Side-chain substitutions in a minibinder for ribosomal protein bS16

The starting design is a 90-residue minibinder that lays its second and third helices against its target, the bacterial small ribosomal subunit protein bS16.

Target: MAVKIRMRRMGSKKRPFYRIVVADSRSPRDGRFIQEIGYYNPLRSEQIKIDAEAALDWLSKGAQPSDTVRNLMQKQGIMKQFHEAKLAKKAK

Starting design: DPTLDRLRRKSDRTLSRAEAAVRELLANNTPENVELAYDAIDARVAVFIEILSASTYAESSIEEYEELISSMKSSVAYLISVVEEKEKEQ

Predicted starting complex, target first:
């Protein structure tokens, strides 16, 4: 089972406001998804949220973030947290 | 700065794509052309996010990064406004 974490445009006829979603890799970009874990507004950079606990959980299960989502997670410090969690688990 | 040069080229390509998609939408206002225009804008937003991430680590060319970020933000806002206006006319 391949699971992706990717950006999804809101279905609004308004400015782009992206949901960050976990979806089956076979699902269309704007189709069904498993879980919404955040949002991003490129025009208002303070309007960014990624549920770090949810993101780390899905990453630990092998979910593959798109390059764009990975860049956002890196900016929010989530990729660092993921790496540190892997090292701490391995050290045990 | 090779990283900035690469990102400028990506920025140029996504602008060209978005402008072409918007020109087609202006000539032929269909739901399909609205979606293609939004797809092109999505690609430009992805590059904008890449540039924001890269600017966090930049030790030089800071003013160039700031200029590029500001320029892309303005163009994205403009492109969105045009597409939204045409979509309302459907």
């Amino acid at each position: 089972m391949a699971v992706k974490i990717r950006m999804r445009r809101m279905g609004s006829k308004k400015r782009p406001f992206y949901r960050i979603v976990v979806a089956d890799s076979r699902s269309p970009r704007d189709g069904r998804f498993i879980q919404e874990i955040g949002y991003y507004n490129p025009l208002r950079s303070e309007q960014i949220k990624i549920d770090a606990e949810a993101a780390l959980d899905w990453l630990s299960k092998g979910a593959q973030p798109s390059d764009t989502v990975r860049n956002l997670m890196q900016k929010q410090g989530i990729m660092k947290q993921f790496h540190e969690a892997k090292l701490a688990k391995k050290a045990k | 700065d090779p990283t900035l040069d690469r990102l400028r080229r990506k920025s140029d390509r996504t602008l060209s794509r978005a402008e072409a998609a918007v020109r087609e939408l202006l000539a032929n206002n269909t739901p399909e052309n609205v979606e293609l225009a939004y797809d092109a804008i999505d690609a430009r937003v992805a590059v904008f996010i890449e540039i924001l991430s890269a600017s966090t680590y930049a030790e030089s060319s800071i003013e160039e990064y700031e200029e590029l970020i500001s320029s892309m933000k303005s163009s994205v806002a403009y492109l969105i406004s045009v597409v939204e206006e045409k979509e309302k006319e459907q």

Along binder helix 2, E35, D39 and D42 form salt bridges with target R9 and R29. Farther on, V45, A46 and I49 cover a surface that includes target Y18, Y40, T68 and L72. Helix 3 rests mainly on target loop residue L43.

All structures and binding changes here come from a model's prediction and assessment of each interface, not from measurement. Each round alters the parent sequence, meaning the best design so far.

Round 1. What does E84D, on binder helix 3, do?

Result: Predicted binding is reduced. E84 lies against target K13, and with aspartate the model cannot place the binder confidently. The charge is the same, so the shorter reach may be responsible.

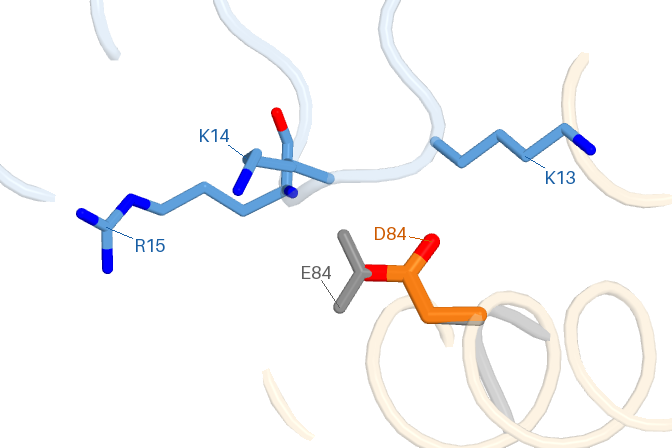
E84D overlaid on the parent pose near target K13, K14 and R15, with the old side chain gray, the new one orange and target residues blue. Here and below, any dashes link polar atoms that lie close in one sampled model; the text follows the consensus of the predictions, so the two can differ.

Round 2. How does F48V, on helix 2, fare?

Result: The variant is less likely to bind, by the model. F48 only grazes target Y40 and P42, and valine yields no reliable complex. A smaller nonpolar group probably offers these residues even less.

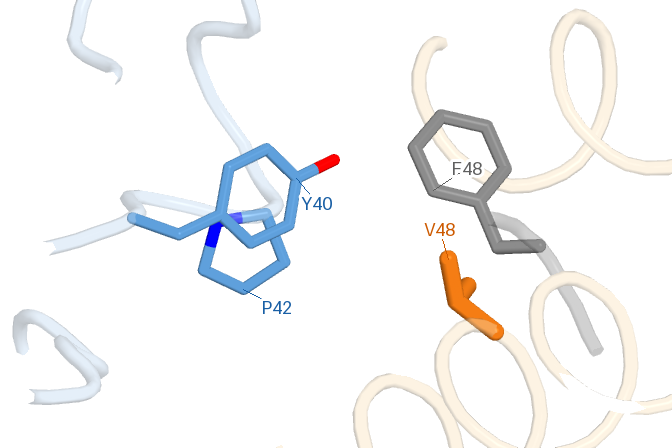
F48V beside target Y40 and P42.

Round 3. What follows from V76Y on helix 3?

Result: Predicted binding is reduced. V76 sits against target L43, whereas the tyrosine variant has an uncertain placement. A rigid ring with a polar tip may fit poorly against this loop.

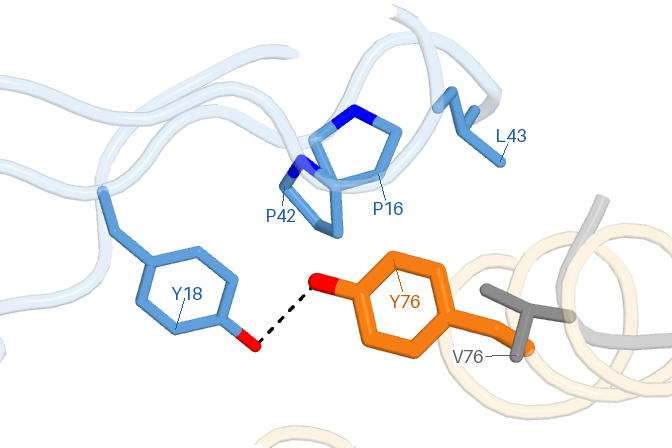
V76Y with target P16, Y18, P42 and L43.

Round 4. What is the effect of A46L on helix 2?

Result: The model makes binding less likely. The methyl group of A46 meets T68 on a target helix. Leucine gives no dependable pose, plausibly because there is little room here.

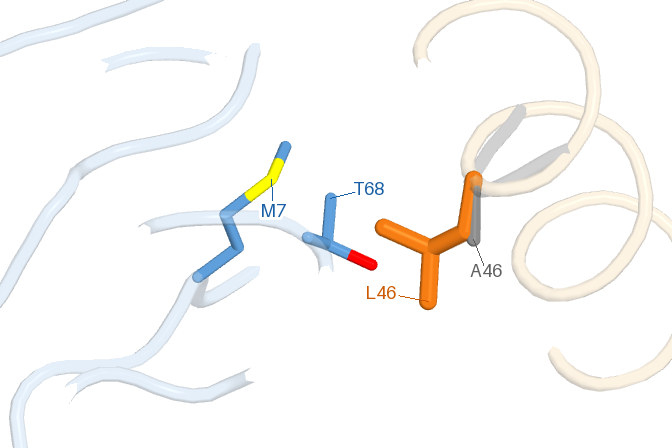
A46L overlaid on the parent pose near target M7 and T68.

Round 5. How does D42P, on helix 2, compare?

Result: Predicted binding is reduced. D42 forms salt bridges with target R9 and R29 and a hydrogen bond with target Y18. Proline can supply none of these and tends to disrupt helices, and either problem could explain why no convincing complex emerges.

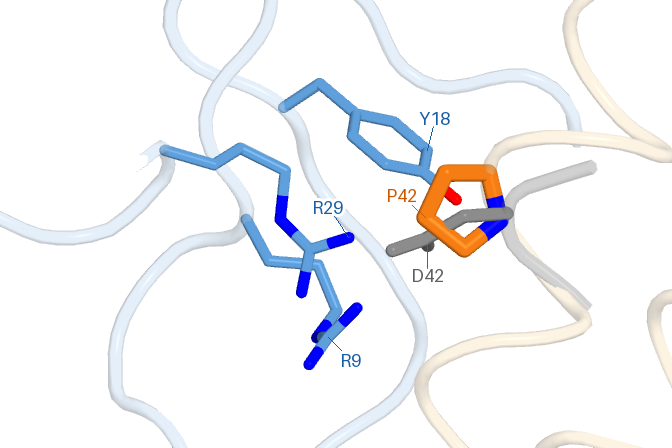
D42P overlaid on the parent pose near target R9, Y18 and R29.

Round 6. What happens with F48E?

Result: Predicted binding is greatly improved, and F48E joins the parent sequence. Where phenylalanine brushed target Y40 and P42, glutamate makes a hydrogen bond to Y40. A carboxylate is a good acceptor for a tyrosine hydroxyl, which probably accounts for much of the gain. Binder S53 also acquires a hydrogen bond to target Q74.

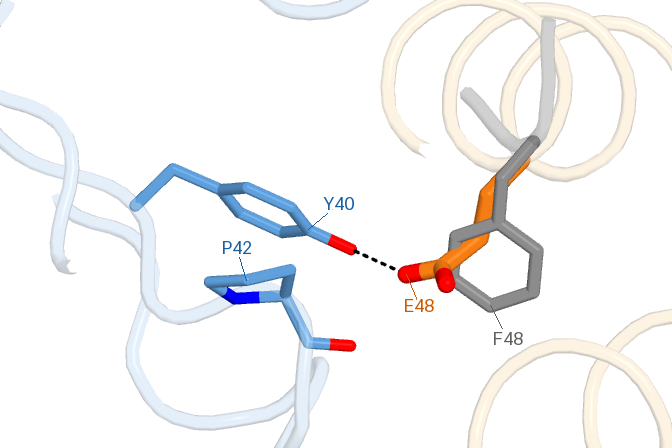
F48E beside target Y40 and P42.

Round 7. What does I49L do on helix 2?

Result: By the model, binding is less likely. I49 contacts target Y40, T68, N71 and L72, while leucine meets target Y18 and Y40 in a shifted pose. The binder gains contacts with target K13 and P16, but its E35, Y38 and D39 lose theirs with target R9. Isoleucine's branching close to the backbone seems to help seat the helix.

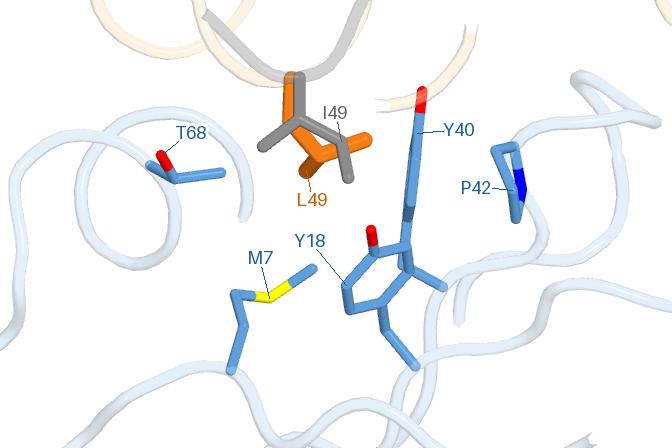
I49L with the old binder overlaid on the new pose, near target M7, Y18, Y40, P42 and T68.

Round 8. How does E48I fare?

Result: Predicted binding is sharply reduced. Isoleucine only skims target Y40 and cannot keep glutamate's hydrogen bond, which suggests that this position needs a polar group.

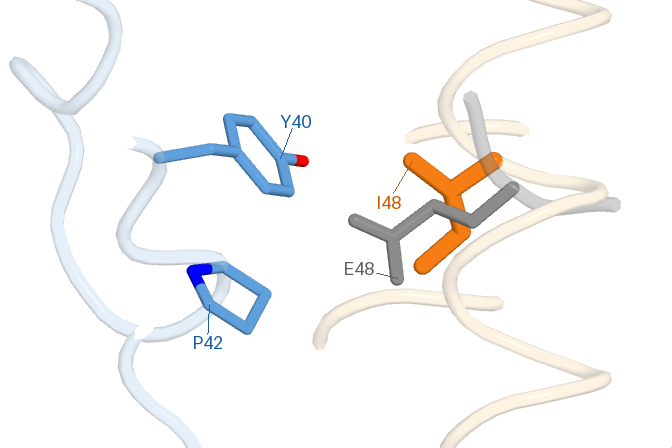
E48I beside target Y40 and P42.

Round 9. What about E48W?

Result: The variant is far less likely to bind, by the model. The glutamate that bonded to target Y40 is gone, and the binder's placement becomes uncertain. Tryptophan's bulky ring is probably a poor stand-in for a flexible acceptor.

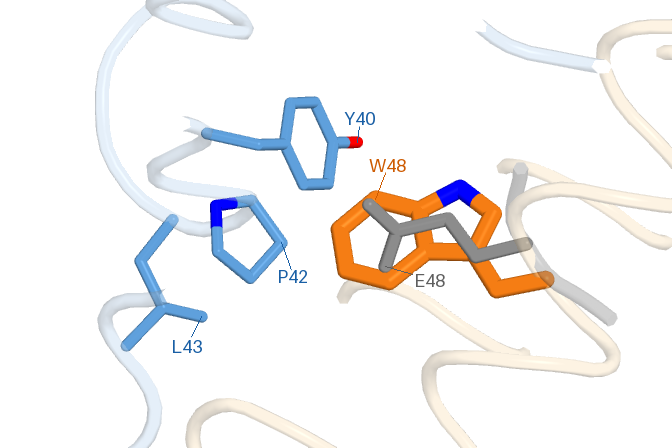
E48W with target Y40, P42 and L43.

Round 10. What follows from I49S?

Result: Predicted binding is greatly reduced. Isoleucine spans target Y40 and the helix bearing T68, N71 and L72, whereas serine produces no trustworthy pose. It is likely too small and polar to fill that space.

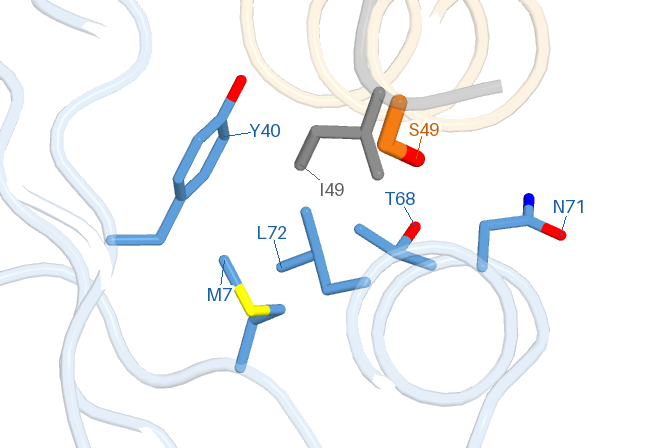
I49S among target M7, Y40, T68, N71 and L72.

Round 11. How does E48R compare?

Result: Predicted binding is reduced, though less than with isoleucine or tryptophan. Arginine retains a hydrogen bond to target Y40, and binder E87 gains contact with target K13. The retained bond may soften the loss, while a positive charge may suit this basic target less well.

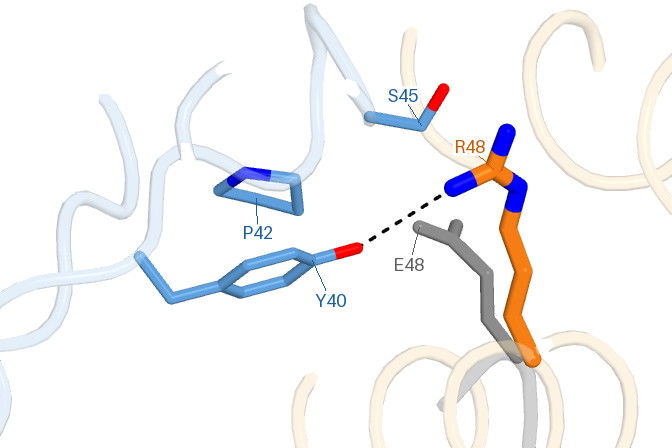
E48R with target Y40, P42 and S45.

Round 12. What is the effect of K73W on helix 3?

Result: The model makes binding much less likely. In the current parent, K73 hydrogen-bonds to target Y40, S45 and the backbone of P42. Tryptophan keeps only the backbone bond, and binder Y57 stops packing against target Q74. Lysine's flexible chain and amino group appear better able to serve neighboring acceptors.

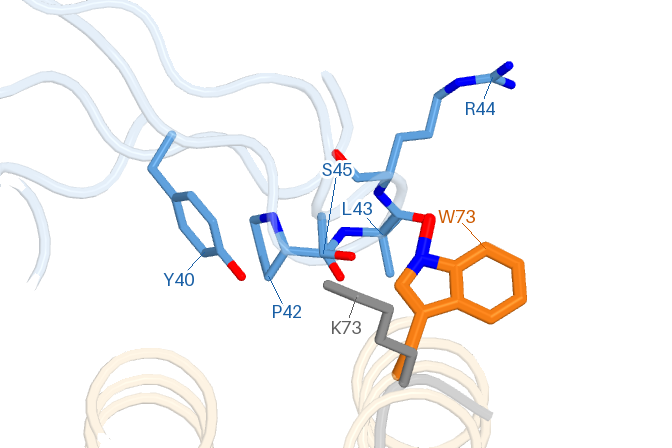
K73W near target Y40, P42, L43, R44 and S45.

Round 13. What happens with E84M?

Result: Predicted binding is strongly reduced. E84 now only brushes target K13, K14 and R15, yet methionine leaves the complex poorly defined. Such light contacts do not explain so large a loss, although longer-range attraction to this basic loop might.

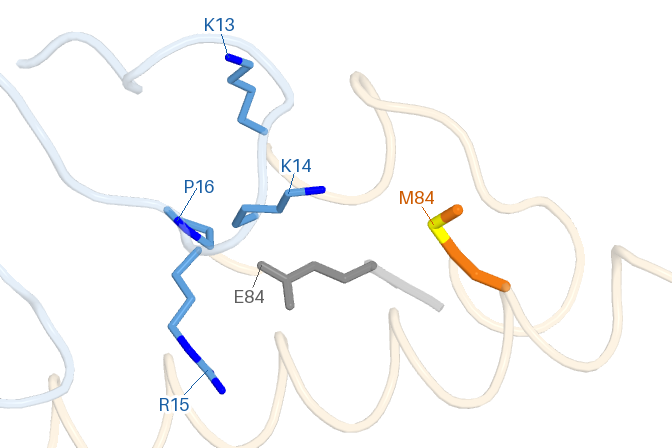
E84M overlaid on the parent pose near target K13, K14, R15 and P16.

Round 14. How does I80F, on helix 3, fare?

Result: Predicted binding is improved, making F48E/I80F the parent sequence. Isoleucine rests on target P16, while phenylalanine also reaches target R9 and R15. Aromatic faces pack well against proline and arginine, which apparently outweighs the loss of binder Y57's packing on target Q74.

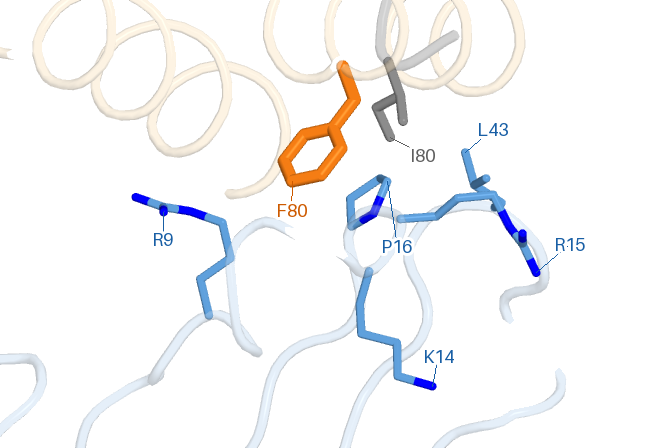
I80F among target R9, K14, R15, P16 and L43.

Round 15. What does F80Y do?

Result: The variant is less likely to bind, by the model. Tyrosine stays on target P16 and hydrogen-bonds to target Y18, but gives up target R9 and R15. Binder E35 gains a salt bridge with target K13. The new polar contacts may not repay the lost packing and the cost of taking a hydroxyl out of water.

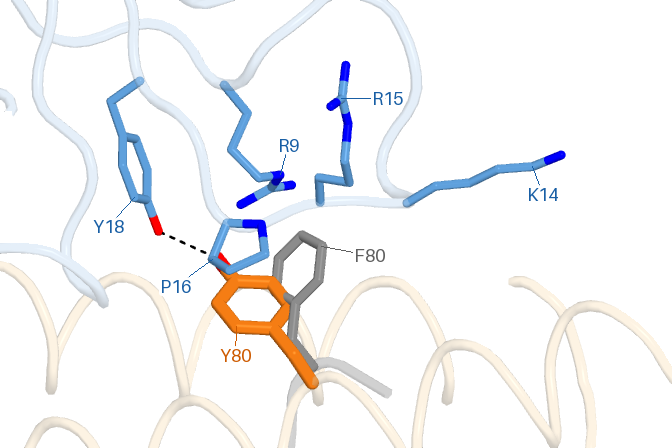
F80Y among target R9, K14, R15, P16 and Y18.

Round 16. What follows from V76L?

Result: Predicted binding is improved, and the substitution is kept. Valine presses against target P16 and L43, whereas leucine only lightly meets target P42 and L43. Its own contacts do not explain the gain, which may be indirect, since neighboring binder F80 now reaches target P42.

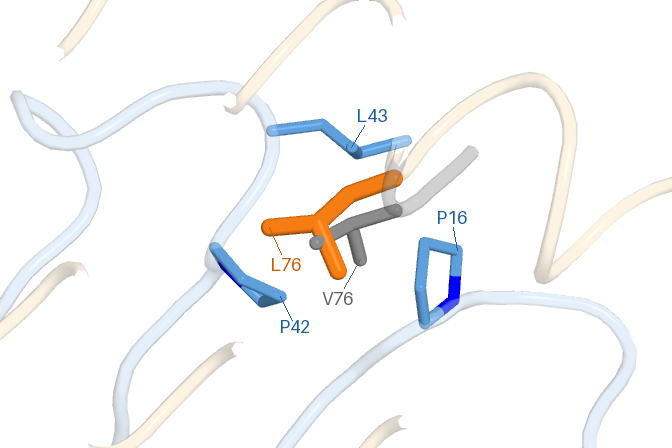
V76L beside target P16, P42 and L43.

The best design in the series is F48E/V76L/I80F, with a confidently modelled interface and predicted binding greatly improved over the start.

Final design: DPTLDRLRRKSDRTLSRAEAAVRELLANNTPENVELAYDAIDARVAVEIEILSASTYAESSIEEYEELISSMKSSLAYLFSVVEEKEKEQ

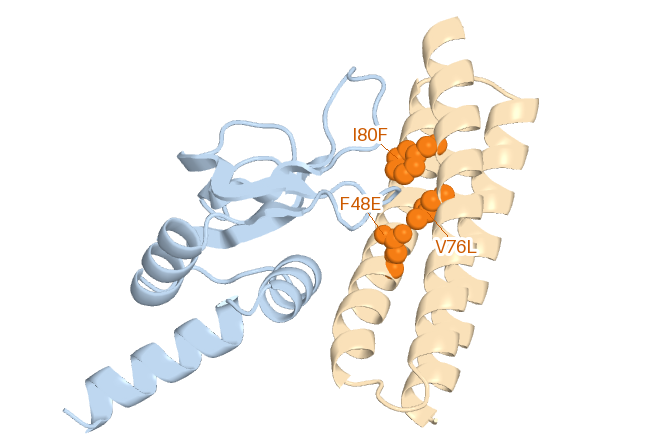
The final complex, with the target pale blue, the binder pale orange and the side chains of F48E/V76L/I80F as orange spheres.

Against this target, the predictions favor a helix 2 with acidic residues at 35, 39 and 42 facing target R9 and R29, a small alanine at 46, glutamate at 48 to bond with target Y40, and isoleucine at 49. On helix 3 they favor lysine at 73 for hydrogen bonding, leucine at 76 and phenylalanine at 80 by the target's nonpolar loop residues, and glutamate at 84 near its basic loop. They disfavor proline at binder position 42, added bulk at 46, nonpolar or positive side chains at 48, and leucine or serine at 49. They also weigh against large rings at 73 and 76, a hydroxyl on the ring at 80, and a shorter or uncharged residue at 84.